# Designing a minibinder for a class I SAM-dependent methyltransferase

The target is a class I SAM-dependent methyltransferase from an unclassified Ideonella.

Target sequence: MQVDASHYQFERYVDIRRWCSYWHQLREVLALNPKSVLEVGVGTGINSLLLRQLGCETSTMDIDPALKPTHVGSVTAMPLADASYDVVAAFQVLEHLPYEDFRTAVSELRRVATSHVVLSLPDAHKMLTFVLPLPFGGERRFQIPKPRWRARVHRITGEHQWEINKRGYPVSRIVGDLEASGLTVLRTFRAPENPYHRFFICRK

Starting minibinder: DHPYEVEYELTFTTAAGQTVIITVYLDTTPEEADEEEEDLAFAVREGDRFAARIVALRNGVEEPVPVTFTEVRKAERPLHN

Predicted starting complex, target first:
Amino acid sequence: MQVDASHYQFERYVDIRRWCSYWHQLREVLALNPKSVLEVGVGTGINSLLLRQLGCETSTMDIDPALKPTHVGSVTAMPLADASYDVVAAFQVLEHLPYEDFRTAVSELRRVATSHVVLSLPDAHKMLTFVLPLPFGGERRFQIPKPRWRARVHRITGEHQWEINKRGYPVSRIVGDLEASGLTVLRTFRAPENPYHRFFICRK
Amino acid sequence: DHPYEVEYELTFTTAAGQTVIITVYLDTTPEEADEEEEDLAFAVREGDRFAARIVALRNGVEEPVPVTFTEVRKAERPLHN
């Protein structure tokens, strides 16, 4: 018996950590109180579905027409008018571009936005989770960045061309390039439940 | 995104000769696991800003216990069916 495509993708693709990342994605967009949102990268469609259910006017863009985005196009040359969406979001998208295209893509996100650009990107600096058993049952958990003595070289064995905190890609470089593209980075943070996902909340 | 999480056991010996094991989870990939183990062992051995503290429960009160690090071991964890 074949499970429908949406159910199969959810069970297989969306683990608890990724689900928590969706929560952070939605929370950060909604906190900006947008009338309109463009989500670049359709992915599973979960974010755009939930944003629409919550009353946000939400459009999507993707280079892959099979994902049925509102707009088909490249993030480096979006087929969209200047200042046509309050918030433009790109969650786990730009790492799929060669880094030399990063500023071009960010400039396009900024051009289309009226107020904010919200991003998330992979951050490869590992986090340690310590588990101590407690007297009488239960556990105490702590999380700290793993001490490391060198940044690793990124190997392109999957879809990511680069990752933050691999050699050559410190967070400061990403922040610098966001700001050189005309954005103000208001906050950057890692999702505590999925610290591989780093968020950037940017004002135009 | 990362495909899996690796569990490590950090083993310490107290001045009284007791063995203390702390479980550490690290979000990594199979390709990186040995390198991450080396970095972890290095950081613990060198007394880096590693936040973990070893405590003993004595008469119902937690007390810090001086320890000597002995090894990091990657836990073999069977996949849950």

All structures and outcomes here are computational predictions, not experimental measurements.

## Trial 1: V55→L

V55→L, in the binder's first helix, is predicted to strengthen binding greatly. Neither side chain keeps a lasting hold on the target, so direct contact does not explain the gain. The binder settles differently, with its E31 and E32 reaching target R152, which suggests an indirect effect of the larger leucine. This becomes the working design.

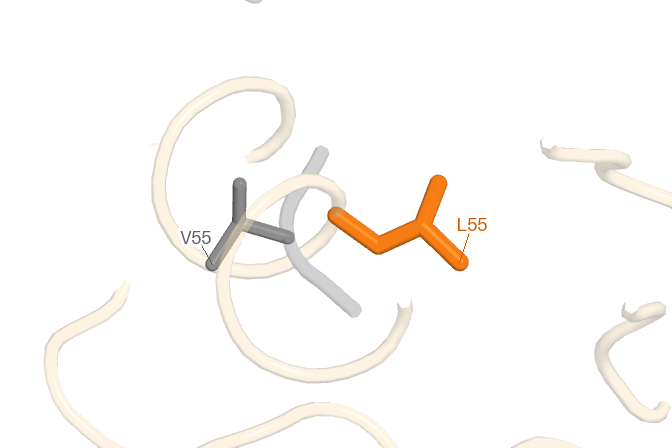
V55→L, with the old binder overlaid on the new pose and no target residue near enough to draw; close-ups show old side chains in gray, new ones in orange and target residues in blue. In every panel, a dashed line is a polar contact in that particular model; the discussion ignores those that don't recur across predictions.

## Trial 2: T23→D and E46→D

With T23→D in the second strand and E46→D in the first helix, predicted binding is much weaker. In the working design, T23 forms a backbone hydrogen bond with target V131, while E46 lies against target F130 and I144. The variant cannot be placed reliably. Aspartate is a poor strand former and holds its charge close to the backbone, so either replacement could disturb this nonpolar region. Both are dropped.

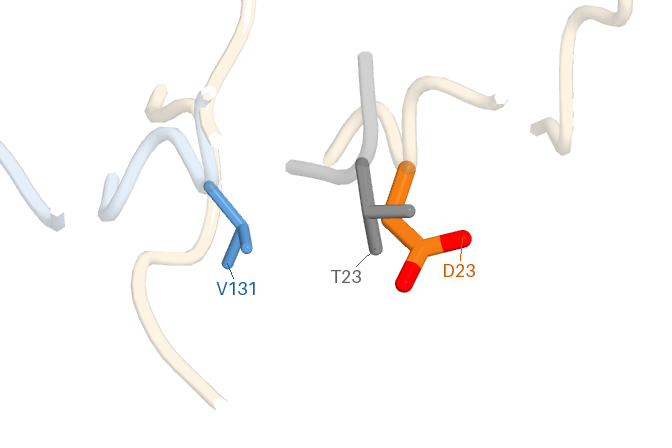
T23→D beside target V131, with the variant overlaid on the earlier pose.

## Trial 3: I22→V, E35→D and E46→R

The combination of I22→V, E35→D and E46→R ranks far lower. In the second strand, the smaller V22 only grazes target L132, where isoleucine fitted snugly. In the first helix, D35 keeps salt bridges to target K126 and R152 but loses K146, and R46 keeps target F130 but loses I144. Any of these losses could contribute, and the working design stands.

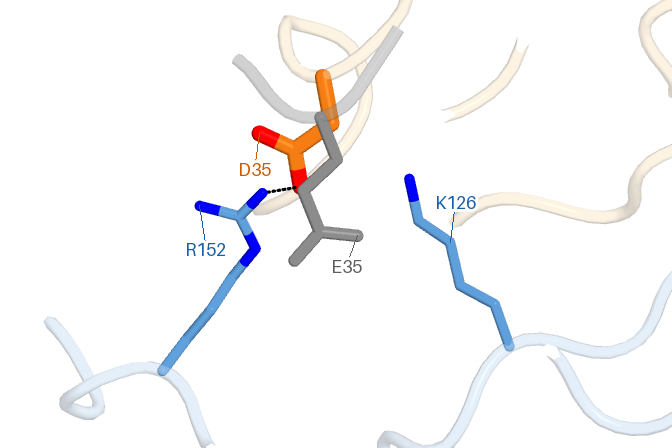
E35→D with target K126 and R152, the old binder overlaid on the new pose.

## Trial 4: A43→N

A43→N, in the first helix, is expected to reduce affinity sharply. Alanine sits at the fringe of target L128 and F130, whereas asparagine just brushes P147. The binder moves, and its I22 loses contact with target L132. A larger, polar side chain probably fits poorly beside this hydrophobic surface, so alanine stays.

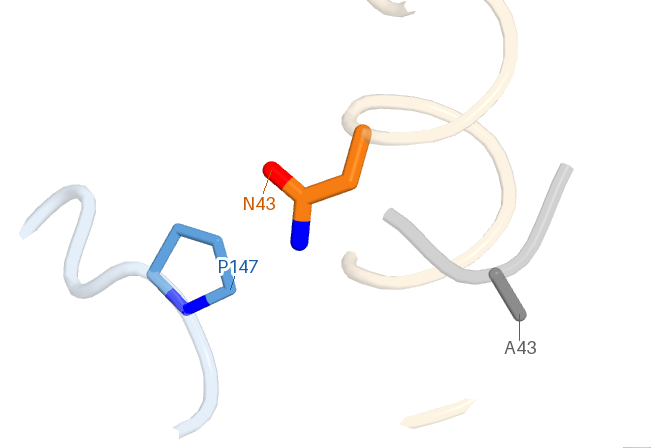
A43→N near target P147, with the old binder overlaid on the new pose.

## Trial 5: E35→D

On its own, E35→D is computed to be strongly unfavorable. The helical glutamate bridges target K126, K146 and R152. Aspartate pairs with R152 and R155 instead, and the repositioned binder loses the backbone hydrogen bond between its T23 and target V131. The charge is unchanged, so glutamate's extra reach appears to matter. E35 is retained.

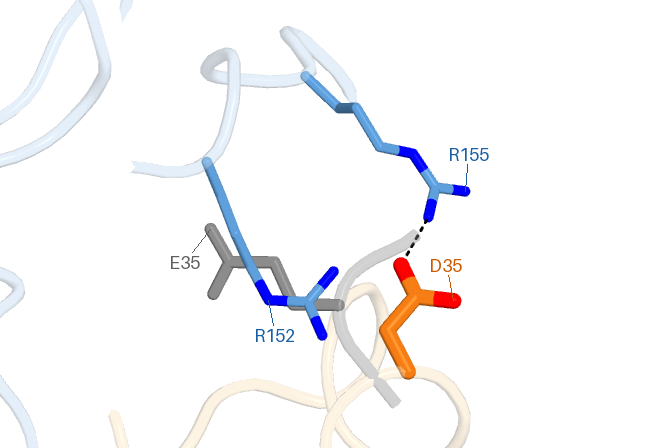
E35→D with target R152 and R155, the old binder overlaid on the new pose.

## Trial 6: I22→K and E35→Y

Together, I22→K and E35→Y are predicted to weaken binding severely. No dependable bound arrangement emerges, so the new contacts are unknown. Lysine puts a charge on the strand where isoleucine met target L132, and tyrosine cannot replace the helical glutamate's salt bridges. Either could be responsible, and neither is kept.

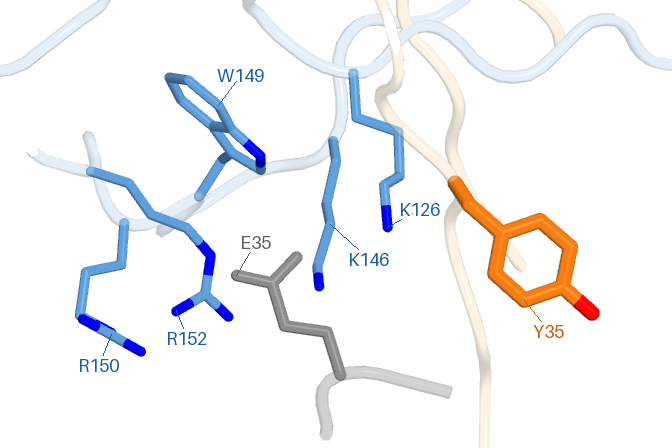
E35→Y among target K126, K146, W149, R150 and R152, with the variant overlaid on the earlier pose.

## Trial 7: E9→T, E38→D and D48→K

Predicted binding is stronger with E9→T, E38→D and D48→K. In the first helix, D38 preserves the salt bridge to target K146 and also nestles against that lysine. Position 9 in the first strand and position 48 in the helix stay off the target before and after. The closer fit at 38 may help, as may threonine's preference for strands, but the effects cannot be separated. All three enter the working design.

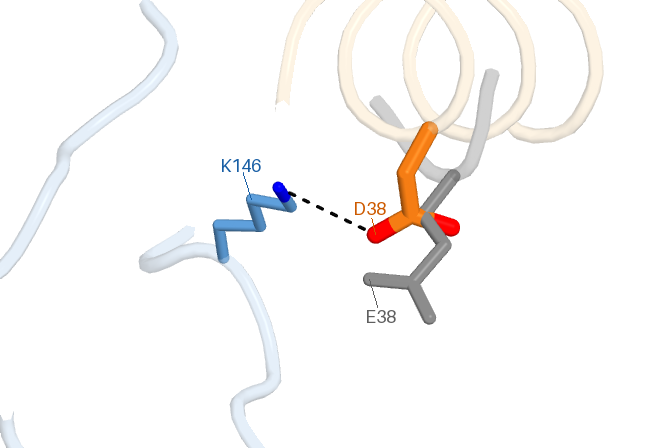
E38→D beside target K146.

## Trial 8: Y25→F and E32→K

The pair Y25→F and E32→K ranks lower. On the second strand, phenylalanine preserves tyrosine's backbone hydrogen bond to target T129 and its contact with V131. In the loop before the first helix, K32 still touches target R152 but gives up the salt bridge to K126. Reversing a charge beside these basic residues is the likelier cause, though it is not tested alone. Both replacements are set aside.

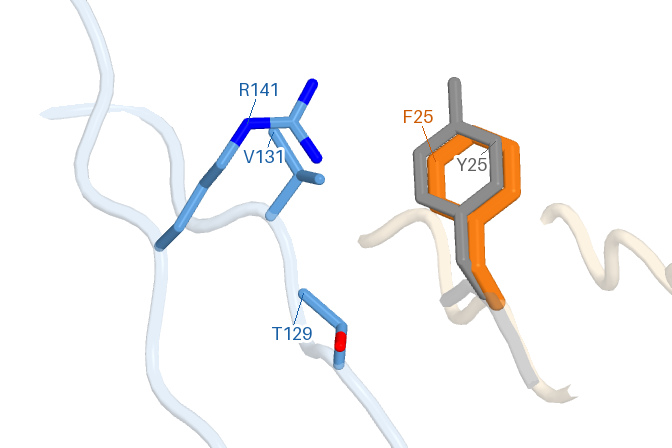
Y25→F with target T129, V131 and R141.

## Trial 9: F42→I and N81→F

Combining F42→I and N81→F is expected to enhance affinity. In the first helix, isoleucine keeps phenylalanine's contacts with target L128, K146 and P147 but lets go of I144. At the binder's C-terminus, F81 rests against target Y196, as asparagine did, and gains a backbone hydrogen bond to R18. Binder T28 also picks up a hydrogen bond to target K126. An aromatic ring plausibly suits Y196, but either replacement could drive the gain. Both are carried forward.

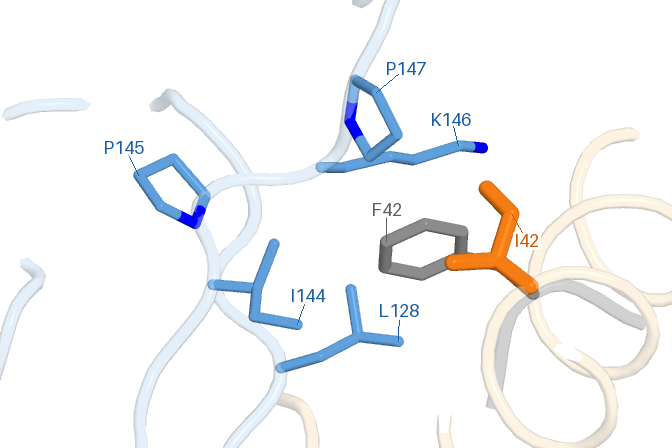
F42→I among target L128, I144, P145, K146 and P147.

## Trial 10: I42→M

I42→M is computed to be unfavorable. Methionine keeps the helix in touch with target L128, K146 and P147 and regains I144, while binder T28 loses its hydrogen bond to target K126. Phenylalanine also reached I144 in a design lacking that bond, so a compact side chain may seat the helix better. The working design keeps isoleucine.

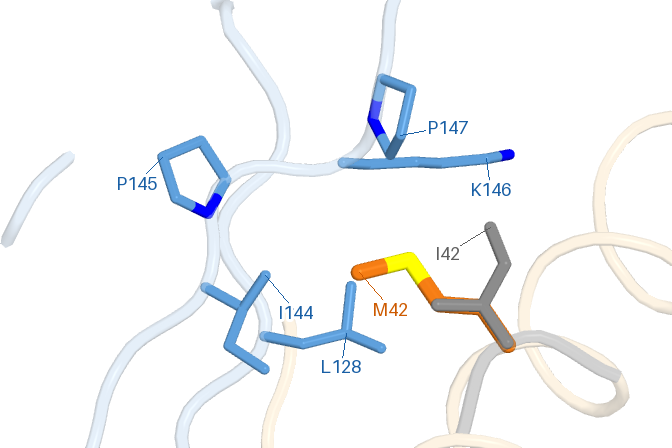
I42→M among target L128, I144, P145, K146 and P147.

## Trial 11: D27→Y and E35→P

Predicted binding is far weaker after D27→Y and E35→P. On the second strand, position 27 trades its salt bridge with target R17 for contacts with N194 and Y196. Proline at 35 forfeits the glutamate's salt bridges, only skims target W149 and may distort the helix. The binder shifts, and its E32 and D38 lose their salt bridges too. The pair is discarded.

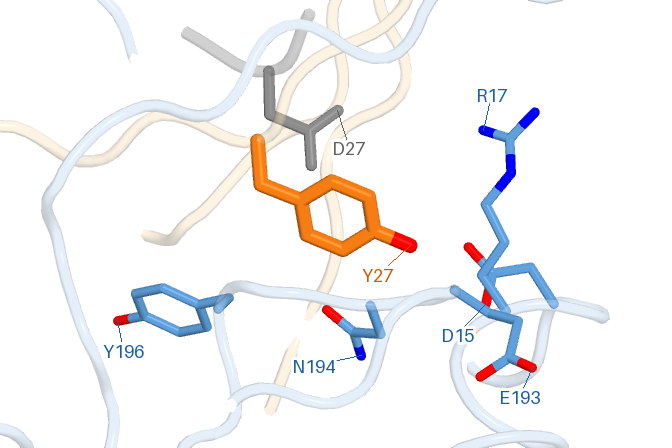
D27→Y with target D15, R17, E193, N194 and Y196.

## Trial 12: D34→M

D34→M, early in the first helix, is predicted to weaken binding. Aspartate forms a salt bridge with target R152, while methionine finds no lasting partner. With no other contact changes, the lost charge pair is the simplest explanation. D34 remains.

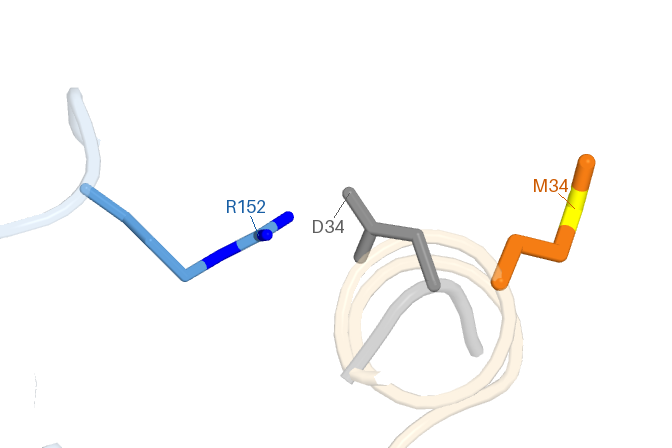
D34→M near target R152.

## Trial 13: D39→R and F81→K

The variant with D39→R and F81→K ranks lower. In the first helix, D39 pairs with target K126 and K146. Arginine brings a like charge and hardly reaches K146, and nearby binder E35 loses both lysines as well. At the terminus, K81 retains the backbone hydrogen bond to target R18 but leaves Y196. Both changes could be costly, and the working design is unchanged.

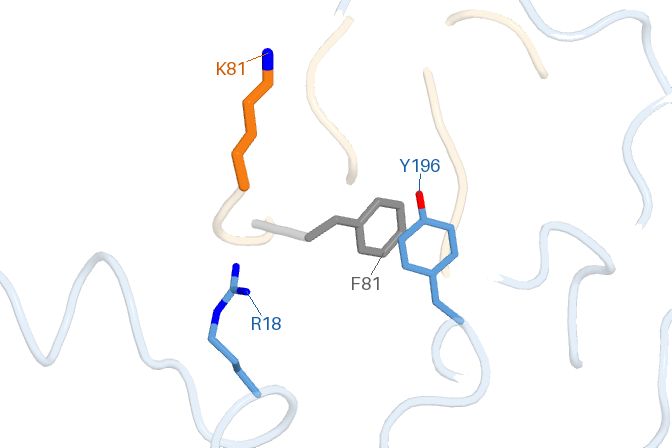
F81→K with target R18 and Y196.

## Trial 14: V24→W, T28→D and E46→Y

V24→W, T28→D and E46→Y together are expected to reduce affinity substantially. On the second strand, W24 keeps target F130 but loses L128, and D28 swaps a hydrogen bond with target K126 for a salt bridge with R17. The helical Y46 adds target L128 and P147 to its partners. Meanwhile the binder moves, separating its L26 from L128 and its D27 from R17. The bulky rings may crowd the same patch. None of the replacements is adopted.

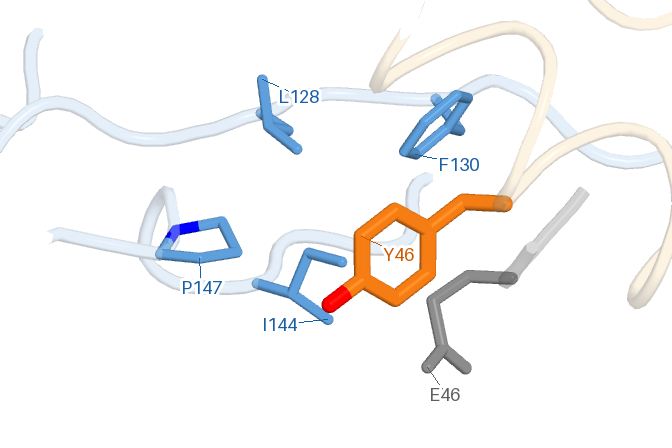
E46→Y among target L128, F130, I144 and P147.

## Trial 15: E35→R

E35→R is computed to be highly unfavorable. The helix loses this position's salt bridges to target K126, K146 and R152, and the new arginine lies against R152, positive beside positive. Lost attraction and added repulsion probably both contribute. Glutamate stays.

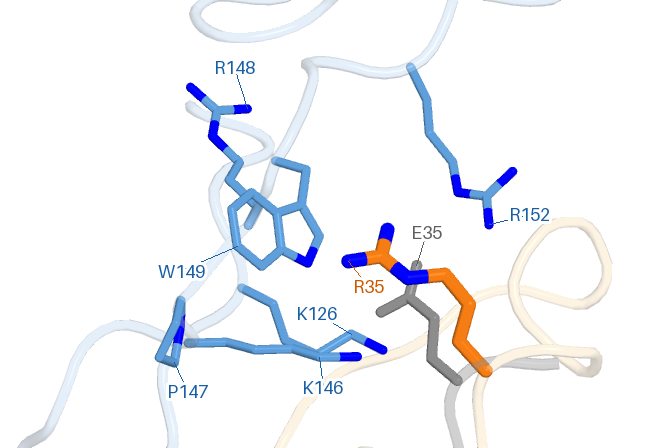
E35→R among target K126, K146, P147, R148, W149 and R152.

## The final design

The best design is the one from trial 9, carrying E9→T, E38→D, F42→I, D48→K, V55→L and N81→F. Its interface is modelled with confidence, and its predicted binding is much stronger than the starting design's.

Final sequence: DHPYEVEYTLTFTTAAGQTVIITVYLDTTPEEADEEEDDLAIAVREGKRFAARILALRNGVEEPVPVTFTEVRKAERPLHF

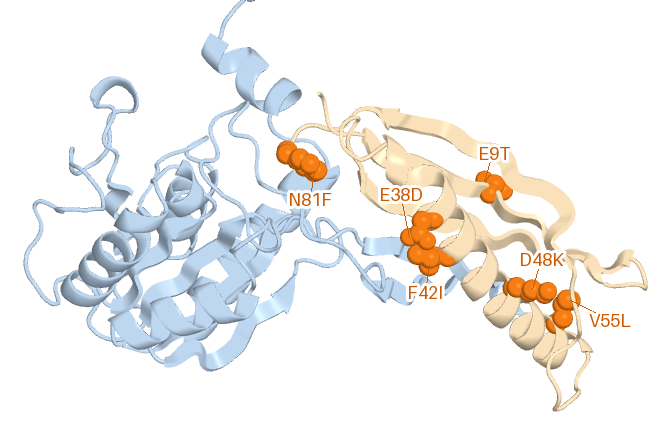
The final complex, with the target in pale blue, the binder in pale orange and side chains that differ from the start as orange spheres.

## What this target wants from a binder

The predictions favor a binder strand that pairs with the target's, through backbone hydrogen bonds from T23 and Y25 to target V131 and T129. Binder I22, V24 and L26 supply aliphatic side chains for target L128, F130 and L132. The helix extends this cover with I42, E46, F50 and I54, with isoleucine preferred to methionine at 42 and alanine to asparagine at 43. Leucine is favored over valine at 55, apparently for indirect reasons.

The target's basic cluster of K126, K146 and R152 calls for acidic partners at binder positions 32, 34, 35, 38 and 39. Glutamate at 35 has the clearest support, since even aspartate ranks far lower. Binder E5 and D27 pair with target R17, and F81 offers a ring to target Y196, though their individual contributions are untested.

The predictions argue against removing or reversing charges that face the basic cluster. More tentatively, because those replacements came in groups, they discourage new charges in the paired strand and extra bulk over the hydrophobic patch.